# Binder design notes: the DUF1364 domain-containing protein site

This site poses a mixed chemical problem. Its helical part sets greasy and aromatic side chains among acidic ones, while the loops beside it add tryptophans, a tyrosine, arginines and a histidine. A binder has to bury the greasy surface without stranding the charges. The target is a bacterial DUF1364 domain-containing protein, and the binder is a small helical minibinder.

All structures and binding changes described here are computed; none has been tested at the bench.

Target sequence: MRIIFPVKKLTAIQKSAKGENCTLRIPGVCTGDQATVVLCHAPYPGRFGSRKHNWWAAYGCSACHDHIDHRDGYHPLTEFDWMPAIHETQTKLIEKGLMTVTA

Starting binder sequence: VSFSIEGVTSESYRRLGRSRRGRRLIRRKWRIDAAVAPALDYPPEVRRRIIRNARRMLRRLERAIERETNPENRAVLKNMASTLTVMVAGAEQ

The two are predicted to dock like this:
């Protein structure tokens, strides 16, 4: 059985990607086109059916975004790619006030 | 906690991961990140266990930061600790 999800409503975090630098920067894939940058949700290894969370995500240009969905057949990203990208994205979210860090 | 650490890249993580110890730290932190991210979706007792495990990892990272002499590797460890701190704070809402 295939479930078709409705178009997801954009959030402030998702909208924050417009005009930002791509953080994935996949060699041979990345265009760096800031106009195409969207919020790319990171995978949940070993999890099935979990809801995507905007804080578990990285800014990615459309080329990098297409790569991570495996449709283009390239080698999948690993934790070595995702962890720095997520950190850079969270840094921007904190600067924008969309995430708060407390001691 | 300083969150801004410039110059930490995929290559930086791969450099730390050249050692078995560094690779194990990176992989374990990644699995914990994956558990913390959806923690609000779980019942409170499960969420508390996830947060407890994440705090244990933070203490491990803090000790690793203290012992690390290579400034590039130390920056990666700090990067790992700062992102986990943020995610744990989000899971405790």
């Amino acid at each position: 059985m295939r479930i078709i999800f409705p178009v997801k409503k954009l959030t402030a975090i998702q909208k924050s990607a417009k005009g930002e630098n791509c953080t994935l920067r996949i060699p041979g894939v990345c265009t760096g086109d800031q106009a195409t940058v969207v919020l790319c949700h990171a995978p949940y290894p070993g999890r099935f059916g979990s809801r995507k969370h905007n804080w578990w995500a990285a800014y990615g240009c459309s080329a990098c975004h297409d790569h991570i969905d495996h449709r283009d057949g390239y080698h999948p990203l690993t934790e070595f790619d995702w962890m720095p990208a997520i950190h850079e994205t969270q840094t921007k979210l904190i600067e924008k006030g969309l995430m708060t860090v407390t001691a | 906690v300083s969150f801004s650490i410039e110059g930490v890249t995929s290559e930086s993580y791969r450099r730390l991961g050249r050692s078995r110890r560094g690779r194990r730290l990176i992989r374990r932190k990644w699995r914990i990140d994956a558990a913390v991210a959806p923690a609000l979706d779980y019942p409170p007792e499960v969420r508390r266990r996830i947060i407890r495990n994440a705090r244990r990892m933070l203490r491990r990272l803090e000790r690793a930061i203290e012992r690390e002499t290579n400034p590039e590797n130390r920056a990666v460890l700090k990067n790992m600790a700062s992102t986990l701190t943020v995610m744990v704070a989000g899971a405790e809402q």

On the target, Phe80, Trp82, Met83, Pro84 and Ile94 supply greasy surface, and Glu79, Asp81, Glu88 and Glu95 supply negative charge. Tyr44, Trp55, Trp56, Arg25, Arg51 and His53 lie in the loops. In the starting binder, helix 2 provides much of the contact, with Trp30 resting against target Pro45, Trp56 and Met83, and Arg27 pairing with target Glu79. Helices 1 and 4 flank it.

Each mutant is compared with the template, the best design so far. A mutant becomes the new template only if it is expected to bind better.

## 1. Asp41 to Glu, Thr83 to Asp

The first mutant carries one substitution near the end of helix 2 and one on helix 4. Together they are expected to reduce affinity. In the template, binder Asp41 hydrogen-bonds to target His53; Glu41 instead forms a salt bridge with target Arg51. Thr83 rests against target His87, and Asp83 hydrogen-bonds to it. Binder Pro38 also loses its contact with target Tyr44. Both new side chains find polar partners, so the contacts do not clearly explain the drop.

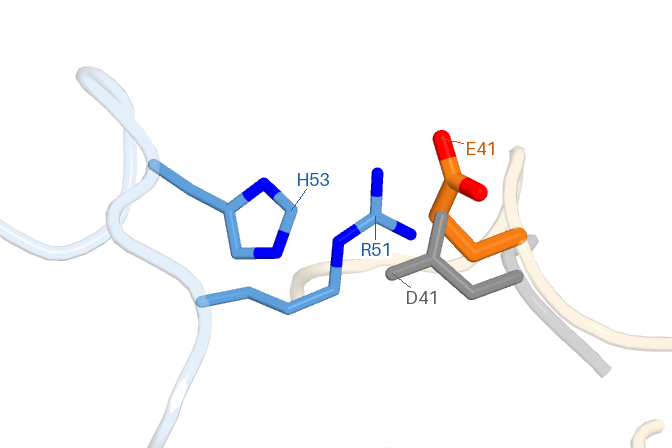
Close-up of Asp41 to Glu, with the old side chain in gray, the new one in orange and target residues Arg51 and His53 in blue. Each close-up shows one of several predicted models, with close polar atoms joined by dashes; the discussion ignores those that don't recur across predictions.

## 2. Asp33 to Lys, Thr83 to Lys

This mutant places a lysine on helix 2 and another on helix 4, and it is expected to reduce affinity greatly. In the template, Asp33 lies against target Trp56 and Thr83 against target His87. With both lysines in place, the model cannot settle on how the binder sits, so there are no new contacts to interpret. Two long, charged side chains may be hard to accommodate here, but the pair does not show which one matters more.

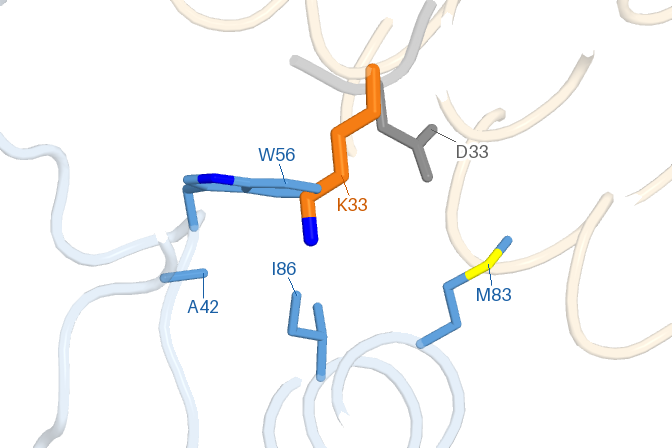
Close-up of Asp33 to Lys, the variant laid onto the earlier design's pose, with target residues Ala42, Trp56, Met83 and Ile86.

## 3. Phe3 to Asp, Val86 to Lys

Here a loop aromatic and a helix 4 valine both become charged, and the mutant is expected to leave affinity about where it was. Phe3 touches target Ile94 in the template, while Asp3 keeps no lasting contact. Val86 sits on target Val101, and Lys86 only grazes Ile94 and Val101. The binder shifts as a whole, bringing Arg31 onto target Pro45 and Ala34 onto target Trp56. These new contacts may offset the lost greasy ones.

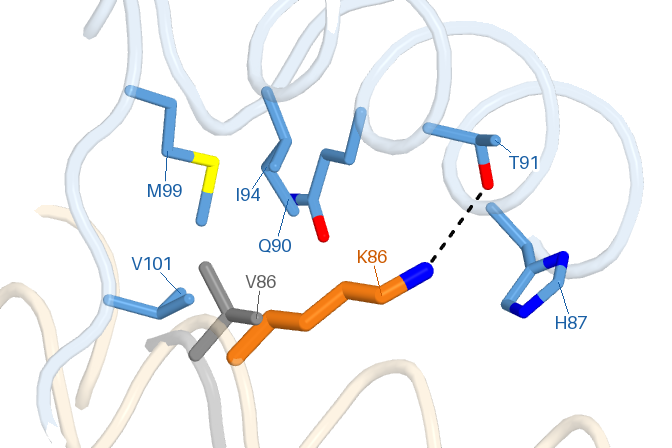
Close-up of Val86 to Lys, with target residues His87, Gln90, Thr91, Ile94, Met99 and Val101.

## 4. Ser10 to Tyr, Tyr42 to Trp

A large aromatic replaces a small serine on helix 1, and a loop tyrosine becomes tryptophan. The mutant is expected to reduce affinity greatly. Before the change, the Ser10 side chain hydrogen-bonds to the backbone of target Phe80, and Tyr42 both hydrogen-bonds to and lies against target Arg47. Afterwards no reliable arrangement emerges. The added bulk at position 10 may be part of the trouble, though the two substitutions are not separated.

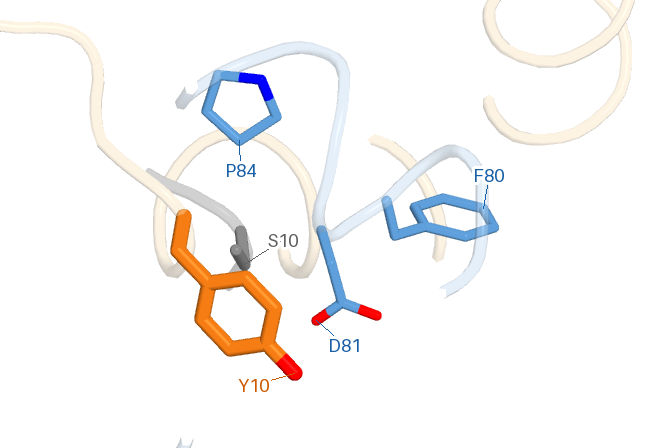
Close-up of Ser10 to Tyr, with target residues Phe80, Asp81 and Pro84.

## 5. Ile5 to Ser, Ser82 to Thr

One substitution falls in the loop before helix 1 and the other on helix 4. The mutant is expected to enhance affinity, and it becomes the template. Ile5 hardly reaches target His87, whereas Ser5 settles against it. Ser82 hydrogen-bonds to the same histidine, and Thr82 trades that bond for packing. Elsewhere, the backbone of binder Ala37 gains a hydrogen bond to target His53 as Asp41 loses its own, and Gln93 reaches target Phe5. Small side chains appear to fit well beside His87, but the gain belongs to the pair.

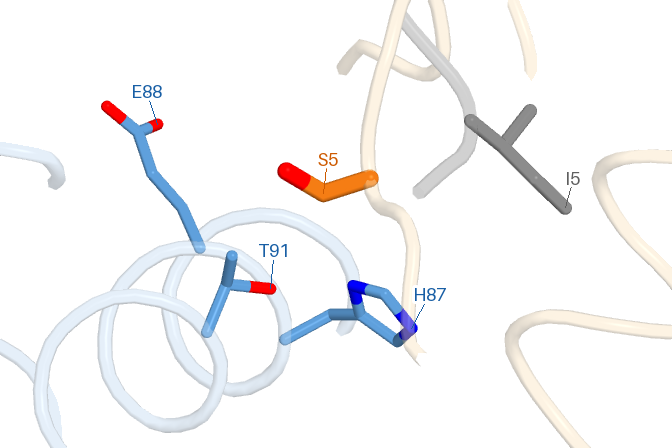
Close-up of Ile5 to Ser, with target residues His87, Glu88 and Thr91.

## 6. Phe3 to Asn, Asp33 to Thr

This mutant swaps the loop phenylalanine for a polar residue and removes a negative charge from helix 2. Affinity is expected to stay much the same. In the new template, Phe3 lies across target His87, Gln90, Thr91 and Ile94; Asn3 holds none of them steadily. Thr33 keeps the contact with target Trp56 that Asp33 makes. Binder Asp41 regains its hydrogen bond to target His53, and Ala37 touches target Tyr44. Such gains may compensate for the lost aromatic contact.

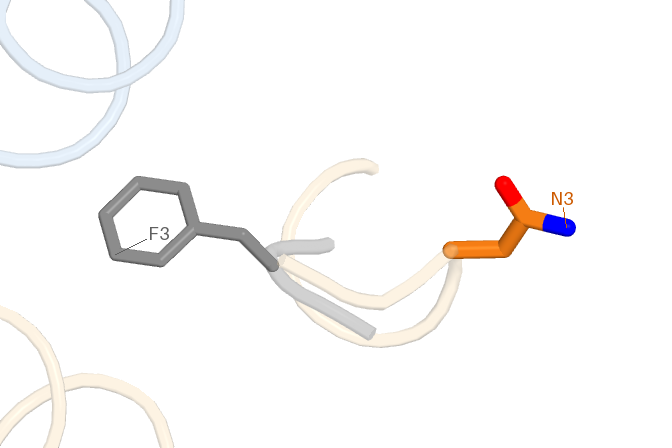
Close-up of Phe3 to Asn, the old binder laid onto the new pose, with no target residue close enough to be drawn.

## 7. Ala34 to His, Ala89 to Leu

Two alanines give way to larger side chains, one on helix 2 and one on helix 4. No real change in affinity is expected. His34 stays against target Pro45, as Ala34 does, and Leu89 adds target Met1 to the existing contact with Ile3. In exchange, binder Phe3 leaves target Gln90, Thr85 leaves Met1 and Gln93 leaves Phe5. The extra greasy reach of Leu89 is probably balanced by these losses at the edge.

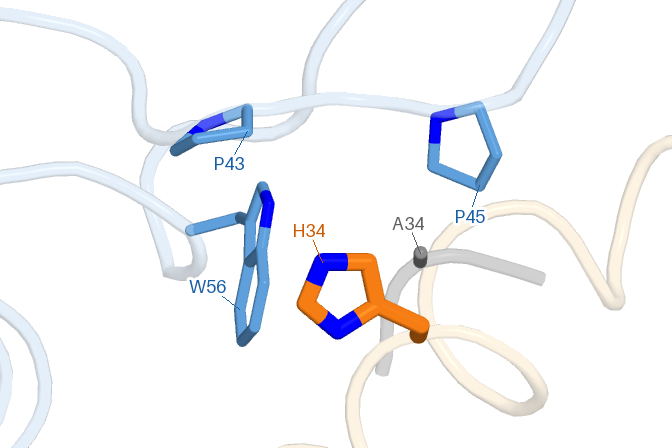
Close-up of Ala34 to His, with target residues Pro43, Pro45 and Trp56.

## 8. Ser4 to Asn, Ile26 to Leu

The loop gains a larger polar residue, and helix 2 exchanges one greasy side chain for another of equal size but different shape. The mutant is expected to reduce affinity. Asn4 grazes target His87 just as Ser4 does, and Leu26 still lies on target Phe80. The differences appear further away, where binder Trp30 loses target Ile86 and Gln93 loses target Phe5. Leucine's different branching may disturb the fit around Phe80, but this is uncertain because the substitutions come together.

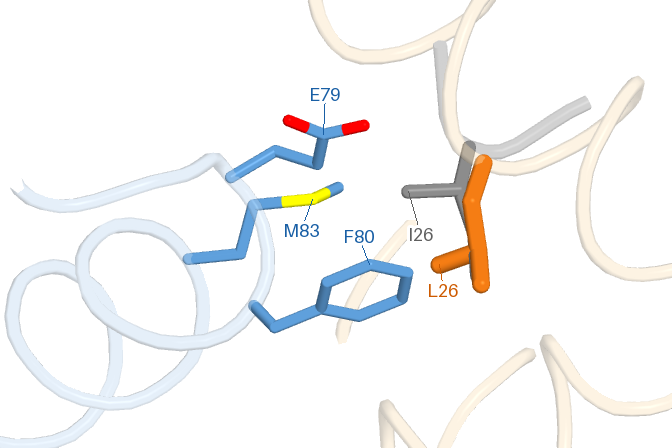
Close-up of Ile26 to Leu, with target residues Glu79, Phe80 and Met83.

## 9. Lys29 to Phe, Leu40 to Ser

Both substitutions lie on helix 2, and together they are expected to reduce affinity greatly. Lys29 rests on target Met83 in the template, while Leu40 has no steady partner on the target. The mutant yields no dependable arrangement at either position. Phenylalanine gives up the positive charge of lysine on a surface rich in acids, which may contribute, but a role for Leu40 cannot be excluded.

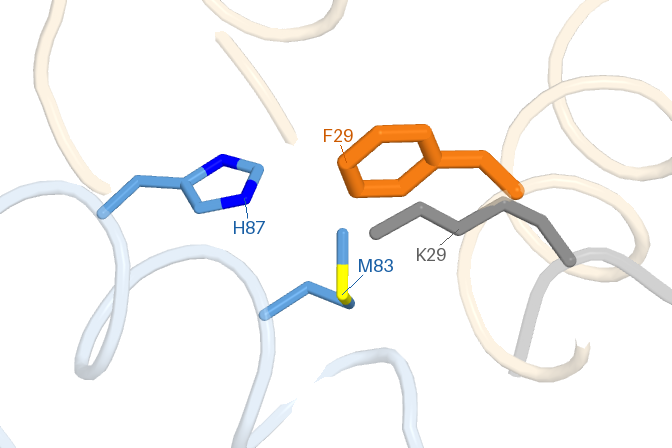
Close-up of Lys29 to Phe, with target residues Met83 and His87.

## 10. Pro38 to Ala

This single substitution sits toward the end of helix 2. It is expected to enhance affinity, so the mutant takes over as the template. Ala38 touches target Tyr44 exactly as Pro38 does, and no other contact changes, so the interface itself does not explain the gain. Alanine suits a helix better than proline, and a more settled helix 2 is a plausible reason.

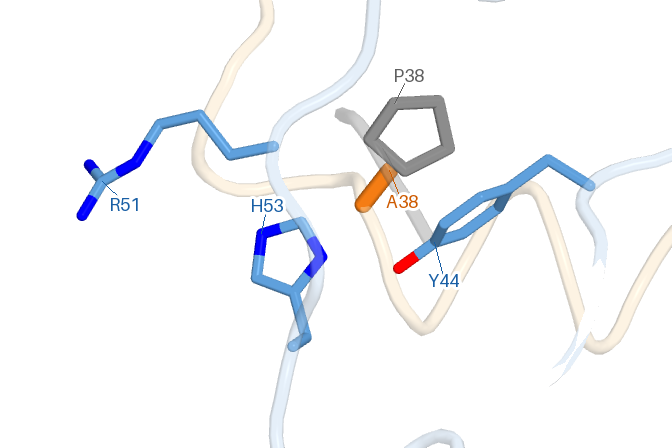
Close-up of Pro38 to Ala, with target residues Tyr44, Arg51 and His53.

## 11. Ile26 to Val, Thr83 to Ile

Helix 2 loses a little bulk while helix 4 gains a greasy side chain. The mutant is expected to enhance affinity and becomes the template. Val26 covers target Phe80 and Met83, where Ile26 touches only Phe80. Ile83 keeps target His87 and adds Gln90. Binder Ser10 now hydrogen-bonds to target Arg25, rests on Pro84 and makes a backbone hydrogen bond to Glu88. Tyr13 gives up Phe80 and Met83, and Arg14 gives up Phe80. The better-matched greasy contacts may help, but the credit is shared.

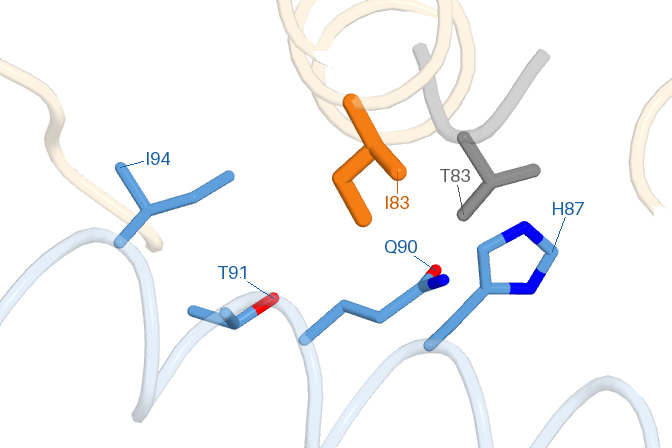
Close-up of Thr83 to Ile, with target residues His87, Gln90, Thr91 and Ile94.

## 12. Val46 to Thr

Position 46 lies on helix 3, away from the target. The substitution is nevertheless expected to reduce affinity greatly. Neither Val46 nor Thr46 makes a steady contact, yet the whole binder shifts. Ser10 loses its links to target Arg25, Pro84 and Glu88, while Tyr13 returns to Phe80 and Met83 and Arg14 to Phe80. The effect must be indirect. Threonine is more polar than valine, but the contacts do not show why that matters here.

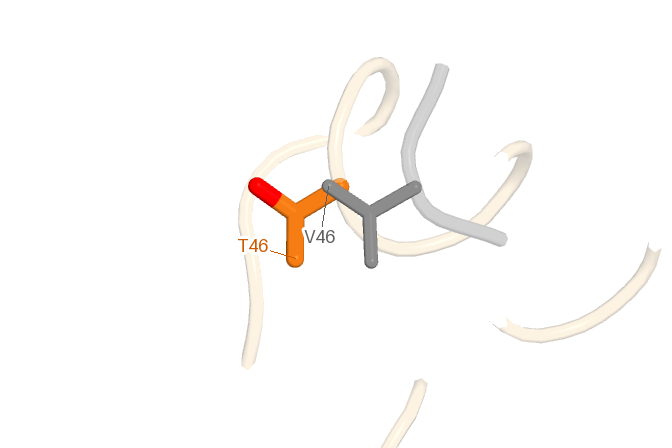
Close-up of Val46 to Thr, with no target residue close enough to be drawn.

## 13. Ser10 to Asn

This substitution stands alone on helix 1, and it is expected to reduce affinity greatly. Ser10 hydrogen-bonds to target Arg25 and Glu88 and rests on Pro84; Asn10 keeps only Pro84. Binder Lys29 also loses its hydrogen bond to target His87, while Asn79 gains one to the same residue. Asparagine is polar too, so polarity alone does not seem to be enough; its larger size may spoil the fit.

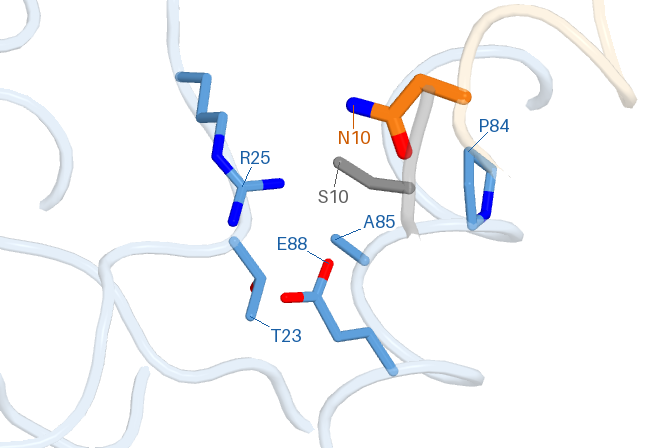
Close-up of Ser10 to Asn, with target residues Thr23, Arg25, Pro84, Ala85 and Glu88.

## 14. Asp33 to Met

A charged residue in the middle of helix 2 becomes a greasy one. The result is expected to be a large reduction in affinity. Met33 touches target Trp56 and Met83, just as Asp33 does, so the local contacts look intact. The binder shifts, however, and Ser10 again loses target Arg25, Pro84 and Glu88. Methionine's greater length may push the helix out of place, though this remains a guess.

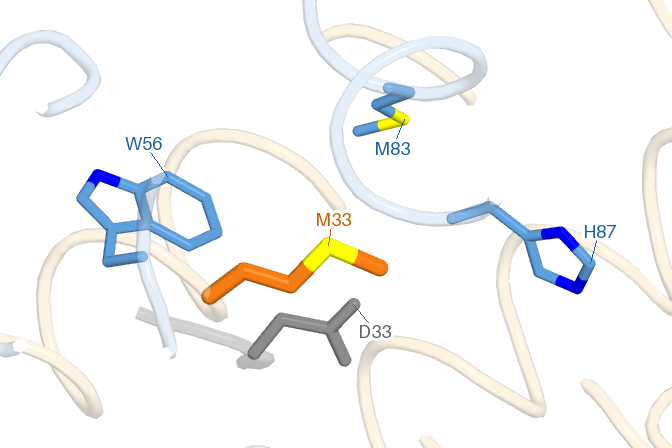
Close-up of Asp33 to Met, with target residues Trp56, Met83 and His87.

## 15. Lys29 to Met, Ala89 to Ser

Helix 2 loses a positive charge and helix 4 gains a hydroxyl. The mutant is expected to reduce affinity. Lys29 lies on target Met83 and hydrogen-bonds to His87, while Met29 merely skims both. Ser89 likewise loosens the contact that Ala89 makes with target Val101. Tyr13 picks up a hydrogen bond to His87, but this does not appear to make up the difference. Methionine cannot replace lysine's charged hydrogen bond, a likely part of the loss.

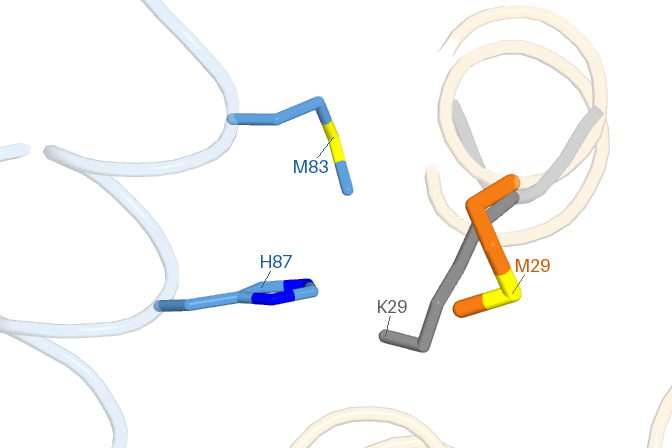
Close-up of Lys29 to Met, with target residues Met83 and His87.

## 16. Val26 to Pro

Proline enters helix 2 at a position facing the target. This mutant is expected to reduce affinity greatly. Val26 covers target Phe80 and Met83 in the template, but with Pro26 the model finds no trustworthy placement for the binder. Proline tends to disrupt helices, which probably matters in the helix that carries so much of the interface.

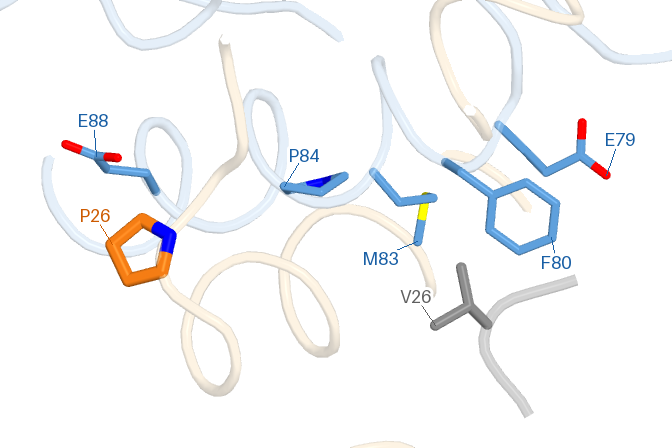
Close-up of Val26 to Pro, the variant laid onto the earlier design's pose, with target residues Glu79, Phe80, Met83, Pro84 and Glu88.

## 17. Leu40 to Arg, Met87 to Phe

A charge arrives on helix 2 and an aromatic ring on helix 4. Taken together, they are expected to reduce affinity greatly. Locally the contacts grow: Arg40 lies on target Trp55, and Phe87 presses on Trp56, Gln90 and Met99, which Met87 only grazes. But Ser10 loses its hydrogen bonds to target Arg25 and Glu88. The bulkier side chains may gain their contacts at the expense of helix 1.

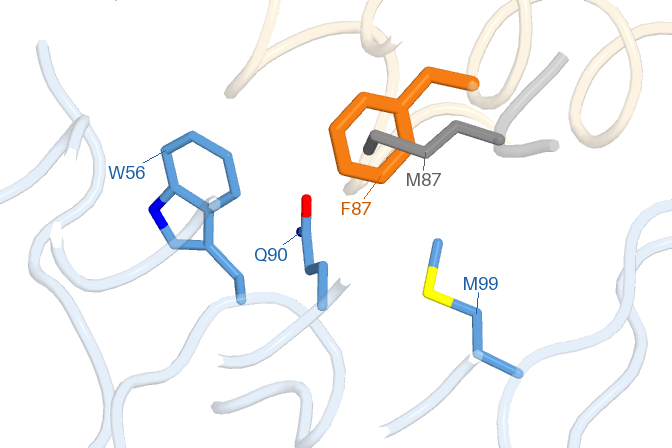
Close-up of Met87 to Phe, with target residues Trp56, Gln90 and Met99.

## 18. Tyr42 to Leu, Ala89 to Ile

Both substitutions introduce branched greasy side chains, one in the loop after helix 2 and one on helix 4. The mutant is expected to reduce affinity. Leu42 reaches target Phe48, where Tyr42 has no steady partner, and Ile89 adds Ile3 to the contact with Val101. Binder Ala35 and Ala37 gain neighbors as well. Since contacts are only gained, they do not explain the decline.

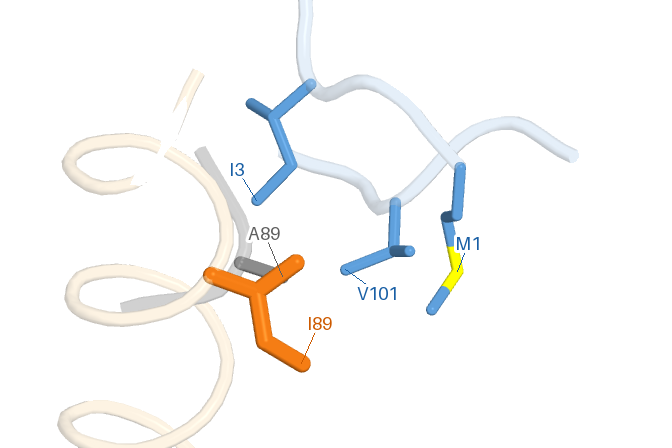
Close-up of Ala89 to Ile, with target residues Met1, Ile3 and Val101.

## 19. Arg14 to Lys

This conservative substitution on helix 1 keeps the positive charge, yet it is expected to reduce affinity. The Arg14 side chain hydrogen-bonds to the backbone of target Leu24 and rests on Pro84. Lys14 does neither, and only brushes Phe80 and Asp81. Ser10 also loses its side-chain hydrogen bonds to target Arg25 and Glu88. Arginine's larger, flatter head group probably suits this spot better than lysine's.

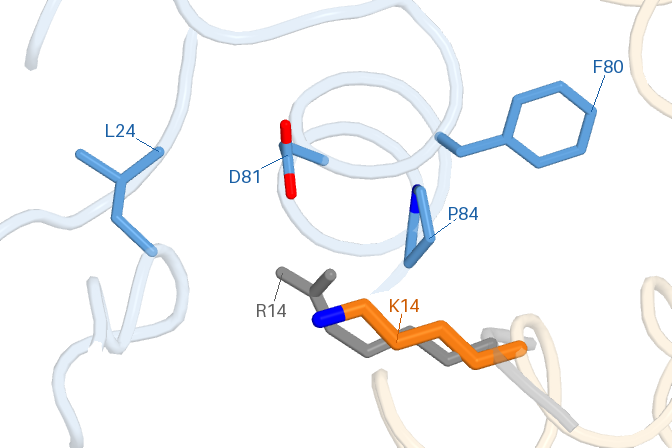
Close-up of Arg14 to Lys, with target residues Leu24, Phe80, Asp81 and Pro84.

## The final design

The best design is the template from mutant 11. It differs from the start by Ile5 to Ser, Ile26 to Val, Pro38 to Ala, Ser82 to Thr and Thr83 to Ile, and is expected to bind far more strongly than the start.

Final binder sequence: VSFSSEGVTSESYRRLGRSRRGRRLVRRKWRIDAAVAAALDYPPEVRRRIIRNARRMLRRLERAIERETNPENRAVLKNMATILTVMVAGAEQ

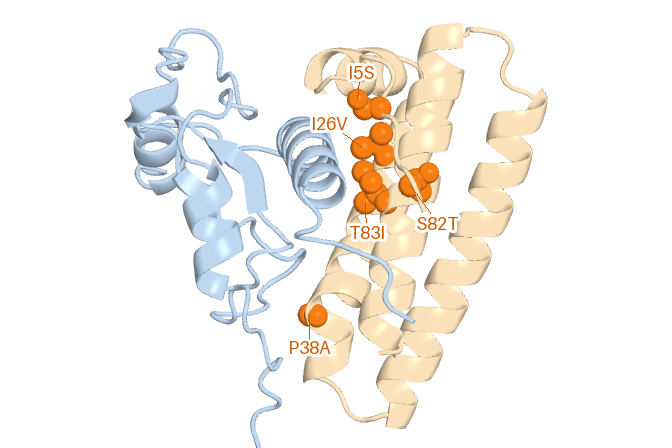
The whole final complex, with the target in pale blue, the binder in pale orange and the side chains that differ from the start as orange spheres.

## What this target wants from a binder

The predictions favor a binder whose helix 2 lies along the greasy surface, with Trp30 against target Pro45, Trp56 and Met83, and Arg27 paired with Glu79. Neither residue is varied here, so their importance is inferred from contacts alone. Position 26 favors a compact, branched greasy side chain over Phe80 and Met83. Proline there is predicted to be very harmful, and leucine looks worse, though it was tried only alongside another change. At position 38, alanine is favored over proline.

On helix 1, the predictions favor a small serine at position 10, near target Arg25, Pro84 and Glu88, and arginine rather than lysine at position 14. On helix 4, isoleucine at position 83 looks better than aspartate or lysine beside His87, but every substitution there came with a partner. Lysine at position 29 also seems worth keeping, with the same caution.

Greasy contact is not always needed. Polar replacements of Phe3 are predicted to cost little in the combinations tried. Nor do extra contacts guarantee a gain, as the larger side chains at positions 87 and 89 suggest. It seems wise to avoid methionine at position 33, and to leave Val46 alone even though it never touches the target: changes that shift the whole binder are among the most damaging predicted here.